The binder covered a surface of cytochrome c in which a cluster of histidines lay between a hydrophobic patch and a helix near the C terminus, with a lysine-bearing loop at one edge. The binder was a helical minibinder of 68 residues.

Target sequence: MAGDGAAIARGAKLYAKHCAACHGARLEGQPNWKSPLPSGRLPAPPHDASGHTWHHPDGVLFRVTKEGAAAIVGGGYESDMPGFGEILGDEDIRAILAFIKSTWPERERAYQAEMSRREREKTQ

Starting binder sequence: LDPAILILFDHAHIEADSLPLSDSEKKELSFKYDYFYDQIMESDDPNYWLKQFLKFLKEFVKKWRASQ

Computed backbone of the complex, before any changes:
Amino acid sequence: MAGDGAAIARGAKLYAKHCAACHGARLEGQPNWKSPLPSGRLPAPPHDASGHTWHHPDGVLFRVTKEGAAAIVGGGYESDMPGFGEILGDEDIRAILAFIKSTWPERERAYQAEMSRREREKTQ
Amino acid sequence: LDPAILILFDHAHIEADSLPLSDSEKKELSFKYDYFYDQIMESDDPNYWLKQFLKFLKEFVKKWRASQ
Repeated sequence: MAGDGAAIARGAKLYAKHCAACHGARLEGQPNWKSPLPSGRLPAPPHDASGHTWHHPDGVLFRVTKEGAAAIVGGGYESDMPGFGEILGDEDIRAILAFIKSTWPERERAYQAEMSRREREKTQ
Repeated sequence: LDPAILILFDHAHIEADSLPLSDSEKKELSFKYDYFYDQIMESDDPNYWLKQFLKFLKEFVKKWRASQ
């Protein structure tokens, strides 16, 4: 428990530094996040329970943060979500995700944990 | 699971959900989102299910436009 708290606190600092400008200090996303821009790009979505972040397994969340959405999708897909792998280490990214998860209600946290379990099963 | 599938899935859903849908249309979209998401997460061929969701959304939006 104490180790979890330290990782969450570290993740909170990293989130504030690297993520909050786009995803919101309260994880609320941009004001019009459900309204695609004329270009077709999406504003930064929430990372709280009102968004889609808690739907996705750990591997997806980790890779999107590390590599960025445009690089993952390819084919000219446009996104303002960059990859952070060149400025954040893997444990930094995990700490950020731990912080984000710590803000979710129990139901959303449990759902995401189950999706992560299913993801691990498929990699066998 | 290829993360690109879920990025594209959510992007397409958000675009459709941004339309001024009726209450019944919102409920249908939400139900179909849950259905296709479950198929993607359980399938050995999640890309097939992404394509089926996109096909559903294309017809869903076409029907919505016709009703305006």

All structures and outcomes described here came from computational prediction, and none was measured. In the starting design, the binder's first helix laid P3, A4, I7 and L8 across the patch formed by target V60, V64, I72, V73 and Y77, while binder D10 hydrogen-bonded to target H52 and H56. The second helix ran past target H55 toward Y111, M115 and R118. Each variant was made from the best design so far and compared with it.

Predicted engagement of the target intensified in the Y37H variant. In the binder's second helix, Y37 had rested against target H55 and Y111 and hydrogen-bonded to the H55 backbone. Histidine kept these interactions, adding a hydrogen bond to target Y111 and contact with M115. Its compact ring, with two nitrogens available for hydrogen bonding, may have suited the space between these partners. Y37H was carried forward.

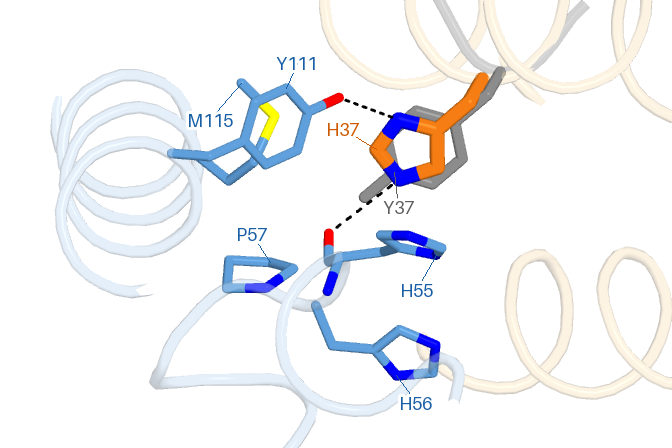
Close-up of Y37H, with the old side chain in gray, the new one in orange, and target H55, H56, P57, Y111 and M115 in blue. Throughout, dashed lines are the polar contacts of just the one model drawn; some don't hold up in repeat predictions, and the text doesn't count them.

When the binder took on S18E, its expected engagement was severely impaired. S18, at the end of the first helix, had lain against target K34. Although glutamate could in principle pair with that lysine, the variant had no reliable placement on the target. Crowding, or repulsion from the binder's nearby E15 and D17, may have been responsible.

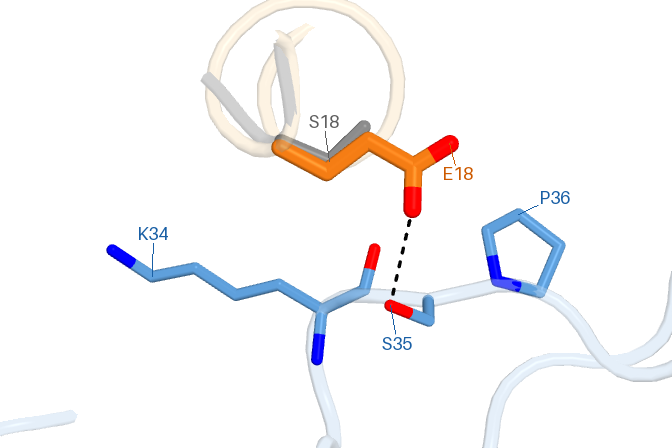
S18E beside target K34, S35 and P36.

With M41F in place, the binder fell far short of the best design so far in predicted binding. M41, late in the second helix, had contacted target P57 and M115, and the phenylalanine variant could not be docked with confidence. A rigid ring perhaps could not follow a contour that flexible methionine accommodated.

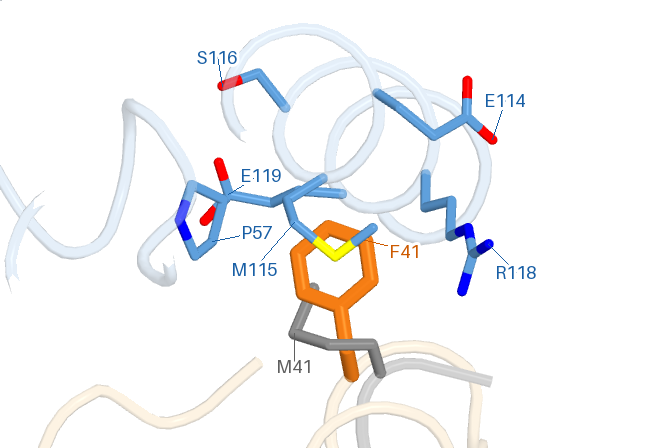
M41F overlaid on the earlier pose, with target P57, M115, R118 and E119.

Modelled binding went down sharply with Y33L. In the second helix, Y33 had touched target H52 and H55 and hydrogen-bonded to H55. The variant's binding mode was uncertain, but leucine has neither a ring nor a hydroxyl, which probably made it a poor partner for these histidines.

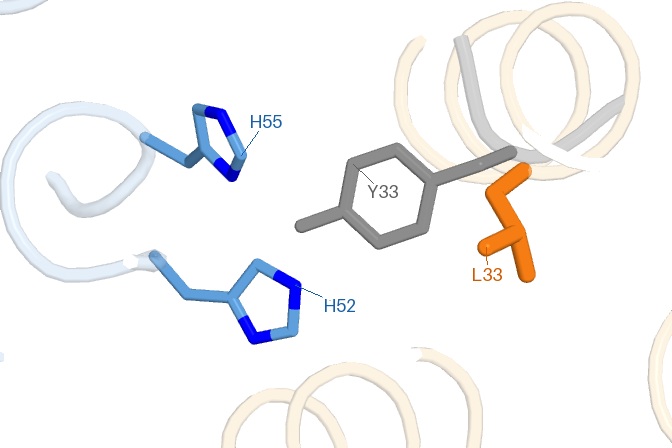
Y33L overlaid on the earlier pose, with target H52 and H55.

Computed engagement by the I7L+Y33H+E42D variant waned greatly. Binder I7 had nestled among target V64, A69, I72, V73 and Y77, binder Y33 had bonded to target H55, and binder E42 had formed a salt bridge with target R118. No dependable complex emerged. Each substitution kept some of the original chemistry while altering shape or reach, and their effects could not be separated.

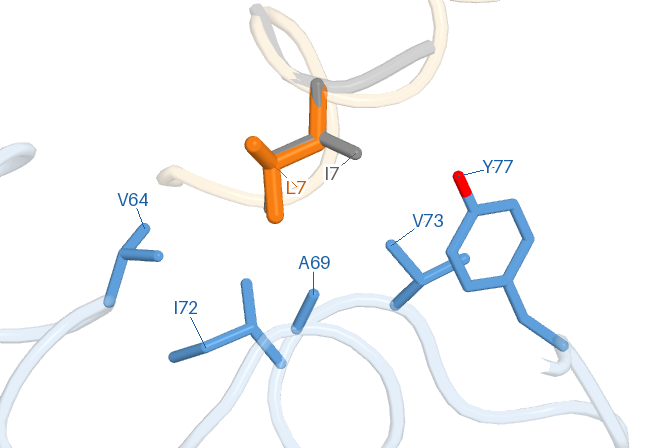
I7L among target V64, A69, I72, V73 and Y77.

Once the binder carried A4M+L6H+D10Y, its engagement was predicted to be much weaker. In the first helix, A4 had met target I72 and V73, L6 had met target H56 and V60, and D10 had touched target H52 while bonding to H56. The new contacts could not be established. Added bulk along this face plausibly kept the helix from seating, although no single substitution could be blamed.

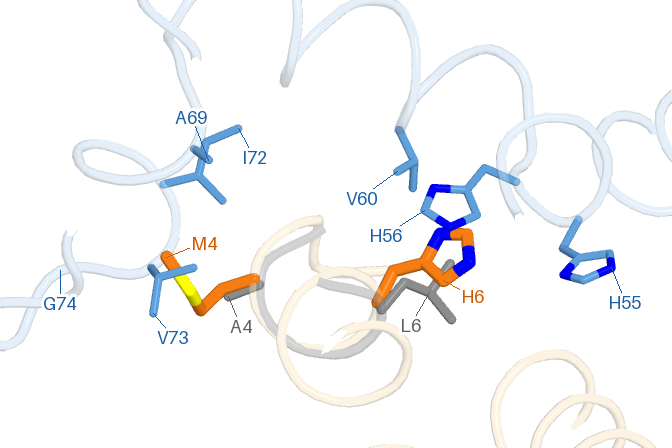
L6H and A4M overlaid on the earlier pose, with target H56, V60, I72 and V73.

With D10T+H11W+M41V, the binder was predicted to underperform the best design so far by a wide margin. The substitutions removed the carboxylate bonded to target H56, enlarged the ring lying against target L42 and Y77, and shortened the side chain reaching target P57 and M115. Any of these could have contributed, and the variant found no well-defined orientation.

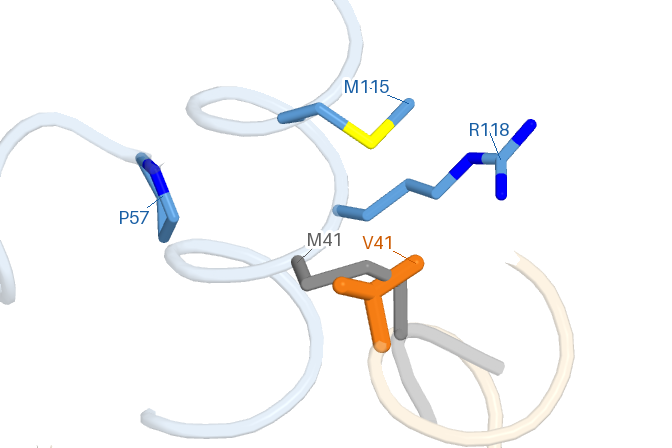
M41V overlaid on the earlier pose, with target P57, M115 and R118.

The effect of P3F was a steep drop in predicted binding. P3, at the start of the binder's first helix, had fitted against target V60, R63 and I72. Proline is compact and well suited to a helix's first turn, so the much larger phenylalanine may have overfilled the site, though the modelled complex was too uncertain to show this.

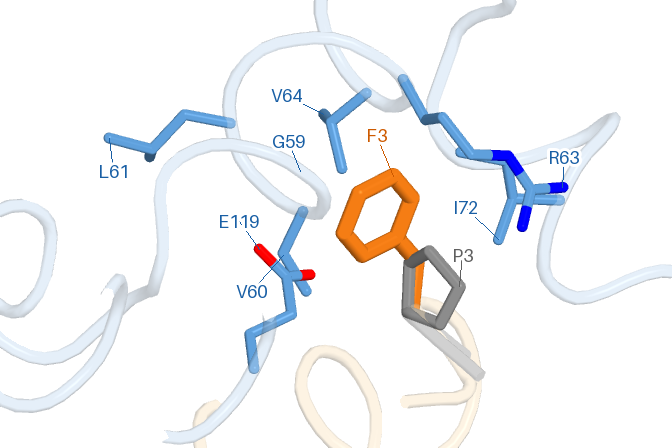
P3F overlaid on the earlier pose, with target V60, R63, V64 and I72.

Engagement by the H11I variant weakened markedly in the prediction. Midway along the first helix, H11 had contacted target L42 and Y77 and hydrogen-bonded to Y77. Isoleucine offered only a branched nonpolar surface, and no convincing arrangement of the two proteins resulted. The position appeared to need more than hydrophobic contact.

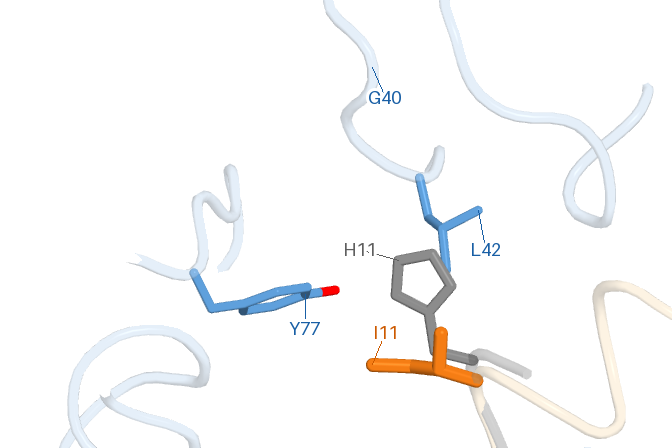
H11I near target G40, L42 and Y77.

When the binder acquired L8D, its modelled engagement was strongly impaired. L8, in the first helix, had covered target V73 and Y77. Aspartate made no lasting contact with the target, and the binder adopted a different pose, consistent with the cost of burying a charge against a hydrophobic patch.

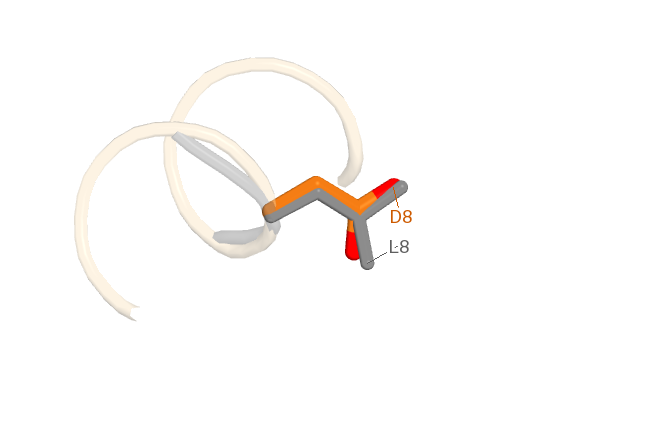
Close-up of L8D, with the two binders superimposed.

With M41Y in place, the binder trailed far behind the best design so far in computed binding. The methionine that had met target P57 and M115 again gave way to an aromatic residue, and again the binder could not be placed reliably. The added hydroxyl offered no rescue, which suggested that the ring's bulk or rigidity was the obstacle.

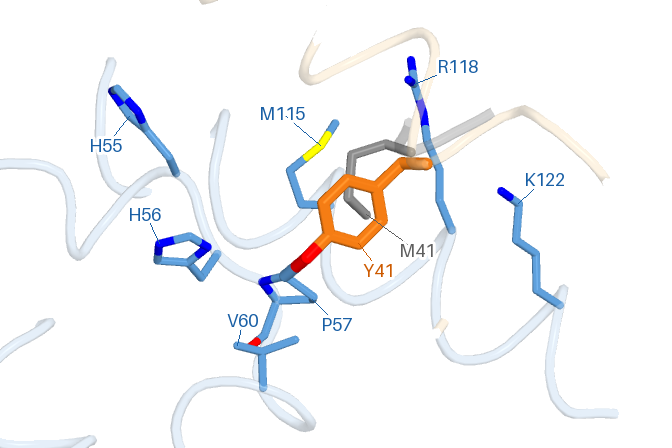
M41Y with target H56, P57, M115, R118 and K122.

Predicted binding went up with D34F. Binder D34, in the second helix, had made no persistent contact with the target, whereas phenylalanine settled against target W54, H55 and Y111. The gain probably came from covering an aromatic surface that the short, charged aspartate had left unused. D34F was carried forward alongside Y37H.

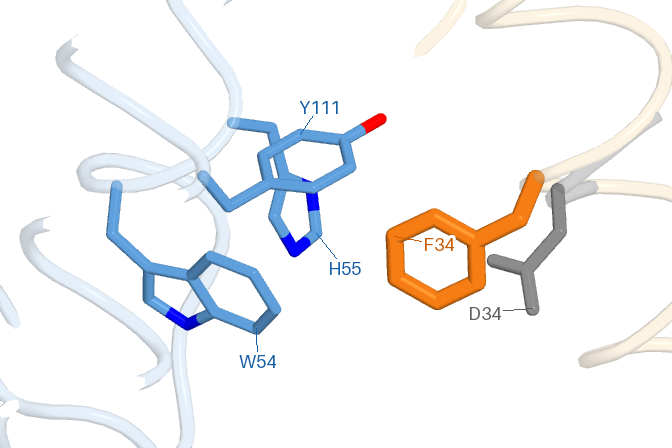
D34F with target W54, H55 and Y111.

Expected engagement by the H11R+I14T+D38E variant declined steeply. Binder R11 stayed against target L42 but exchanged the histidine's hydrogen bond to target Y77 for one to the G40 backbone. Binder I14 had touched target W33, K34, L42 and H52, of which threonine retained only W33 and K34. Binder E38 preserved the aspartate's salt bridge with target R118. Contacts gained elsewhere, including a hydrogen bond from binder H37 to target H56, did not compensate. Reduced packing at position 14 was a plausible cause, but it was not tested alone.

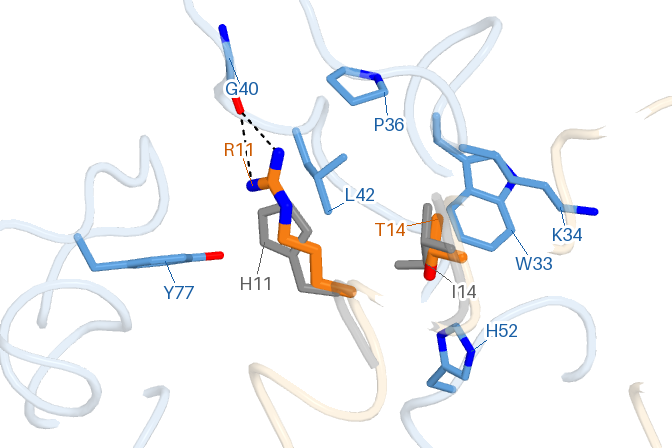
I14T and H11R with target W33, K34, G40, L42, H52 and Y77.

When the binder took on F9L+H11R+H13Y, its predicted engagement was enhanced. Of these first-helix positions, 9 made no steady contact before or after. R11 again gave up target Y77, bonded to the target G40 backbone and lay against L42. Y13 packed against target H52, to which the histidine had hydrogen-bonded, and binder D10 gained a hydrogen bond to H52. Binder L6 shifted from target H56 and V60 to P57, and binder I7 lost target A69. Credit could not be assigned to one substitution, although the result suggested that H11R alone had not caused the preceding loss. All three were carried forward.

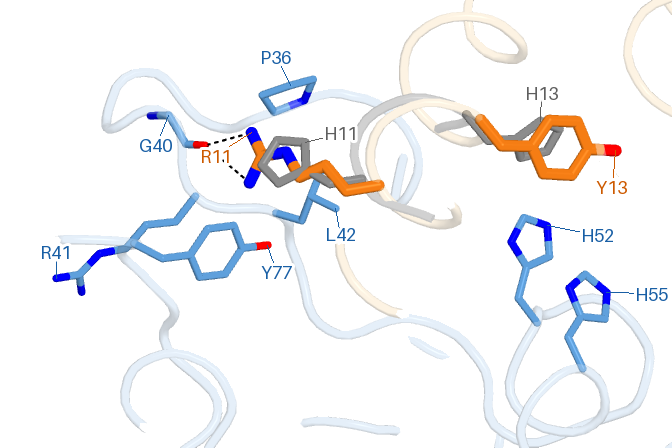
H11R and H13Y with target G40, L42, H52 and Y77.

With D10F in place, the binder was computed to perform far below the best design so far. Binder D10 had hydrogen-bonded to both target H52 and H56, which phenylalanine cannot do, and no trustworthy pose was obtained. This single substitution supported a need for a small hydrogen-bond acceptor, in keeping with the earlier combinations that had removed the carboxylate.

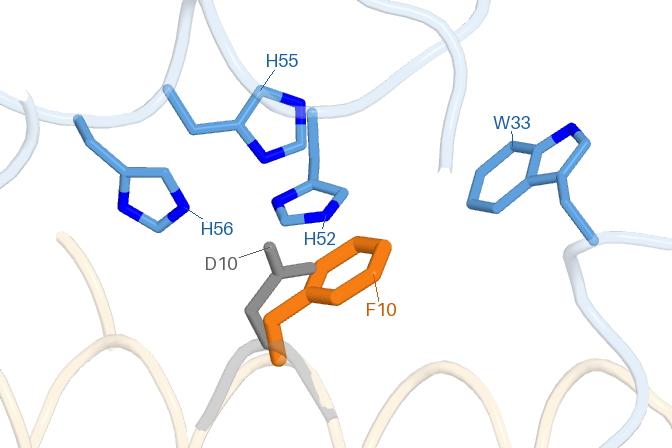
D10F among target W33, H52, H55 and H56.

Modelled binding stayed about the same with the reversion H37Y. Tyrosine kept the bond to the target H55 backbone and the contact with M115, lost Y111, and instead lay against H55 and H56, bonding to the latter. Elsewhere, binder L1 gained target E119, while binder L6 and F34 lost target P57 and W54, respectively. Histidine's earlier advantage thus seemed to depend on the surrounding sequence. H37 was retained.

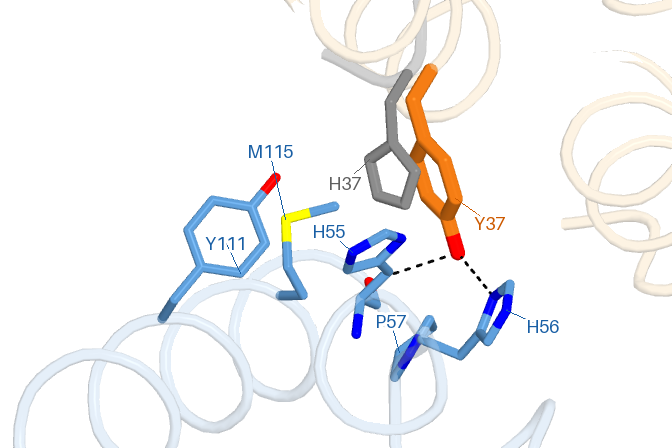
H37Y with target H55, H56, P57, Y111 and M115.

Predicted engagement by the I40V variant persisted essentially unchanged. I40, in the second helix, had only grazed target K122, and valine made no consistent contact. Binder M41 also lost its contact with target R118, at little apparent cost. Position 40 seemed peripheral to the interface, and I40 was retained.

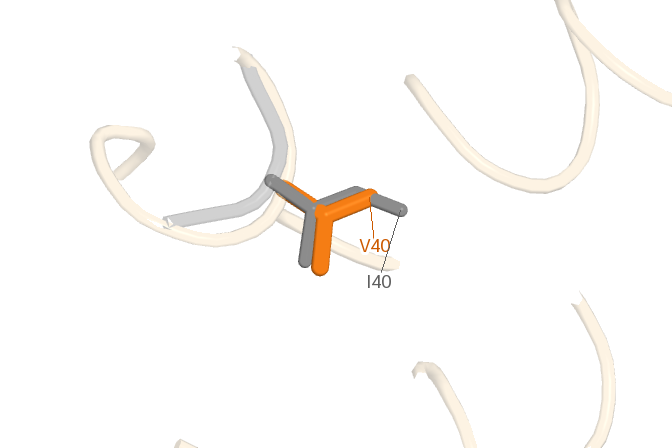
Close-up of I40V in the binder.

The best design overall carried F9L+H11R+H13Y+D34F+Y37H. It was predicted to bind far better than the starting design, and its interface was modelled with confidence.

Final binder sequence: LDPAILILLDRAYIEADSLPLSDSEKKELSFKYFYFHDQIMESDDPNYWLKQFLKFLKEFVKKWRASQ

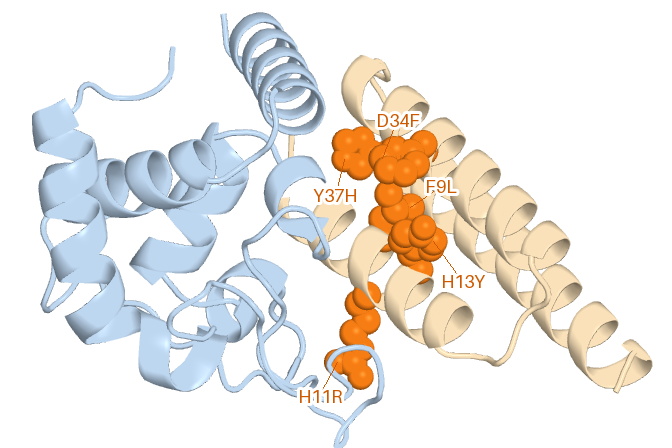
The whole final complex, with the target in pale blue, the binder in pale orange, and side chains that differ from the start as orange spheres.

On the binder's first helix, the predictions favored compact P3 and nonpolar L8 against the target's hydrophobic patch, the D10 carboxylate between target H52 and H56, and small S18 beside target K34. Binder I7 and I14 supplied broad hydrophobic packing, although they were changed only in combinations, and the salt bridge from binder D17 to target K34 went untested. Binder R11, bonding to the target G40 backbone, and Y13, against target H52, were favored as a group with L9.

On the second helix, the predictions favored a hydrogen-bonding tyrosine at 33 for target H55, phenylalanine at 34 for target W54, H55 and Y111, and flexible methionine at 41 against target M115. Position 37 suited a polar ring bonding to the target H55 backbone, with histidine and tyrosine comparable in the final background, while acidic residues at 38 and 42 paired with target R118. The changes to avoid, according to the predictions, were aromatic bulk at binder positions 3, 10 and 41, negative charge at 8 and 18, and aliphatic replacements for the hydrogen-bonding side chains at 11 and 33.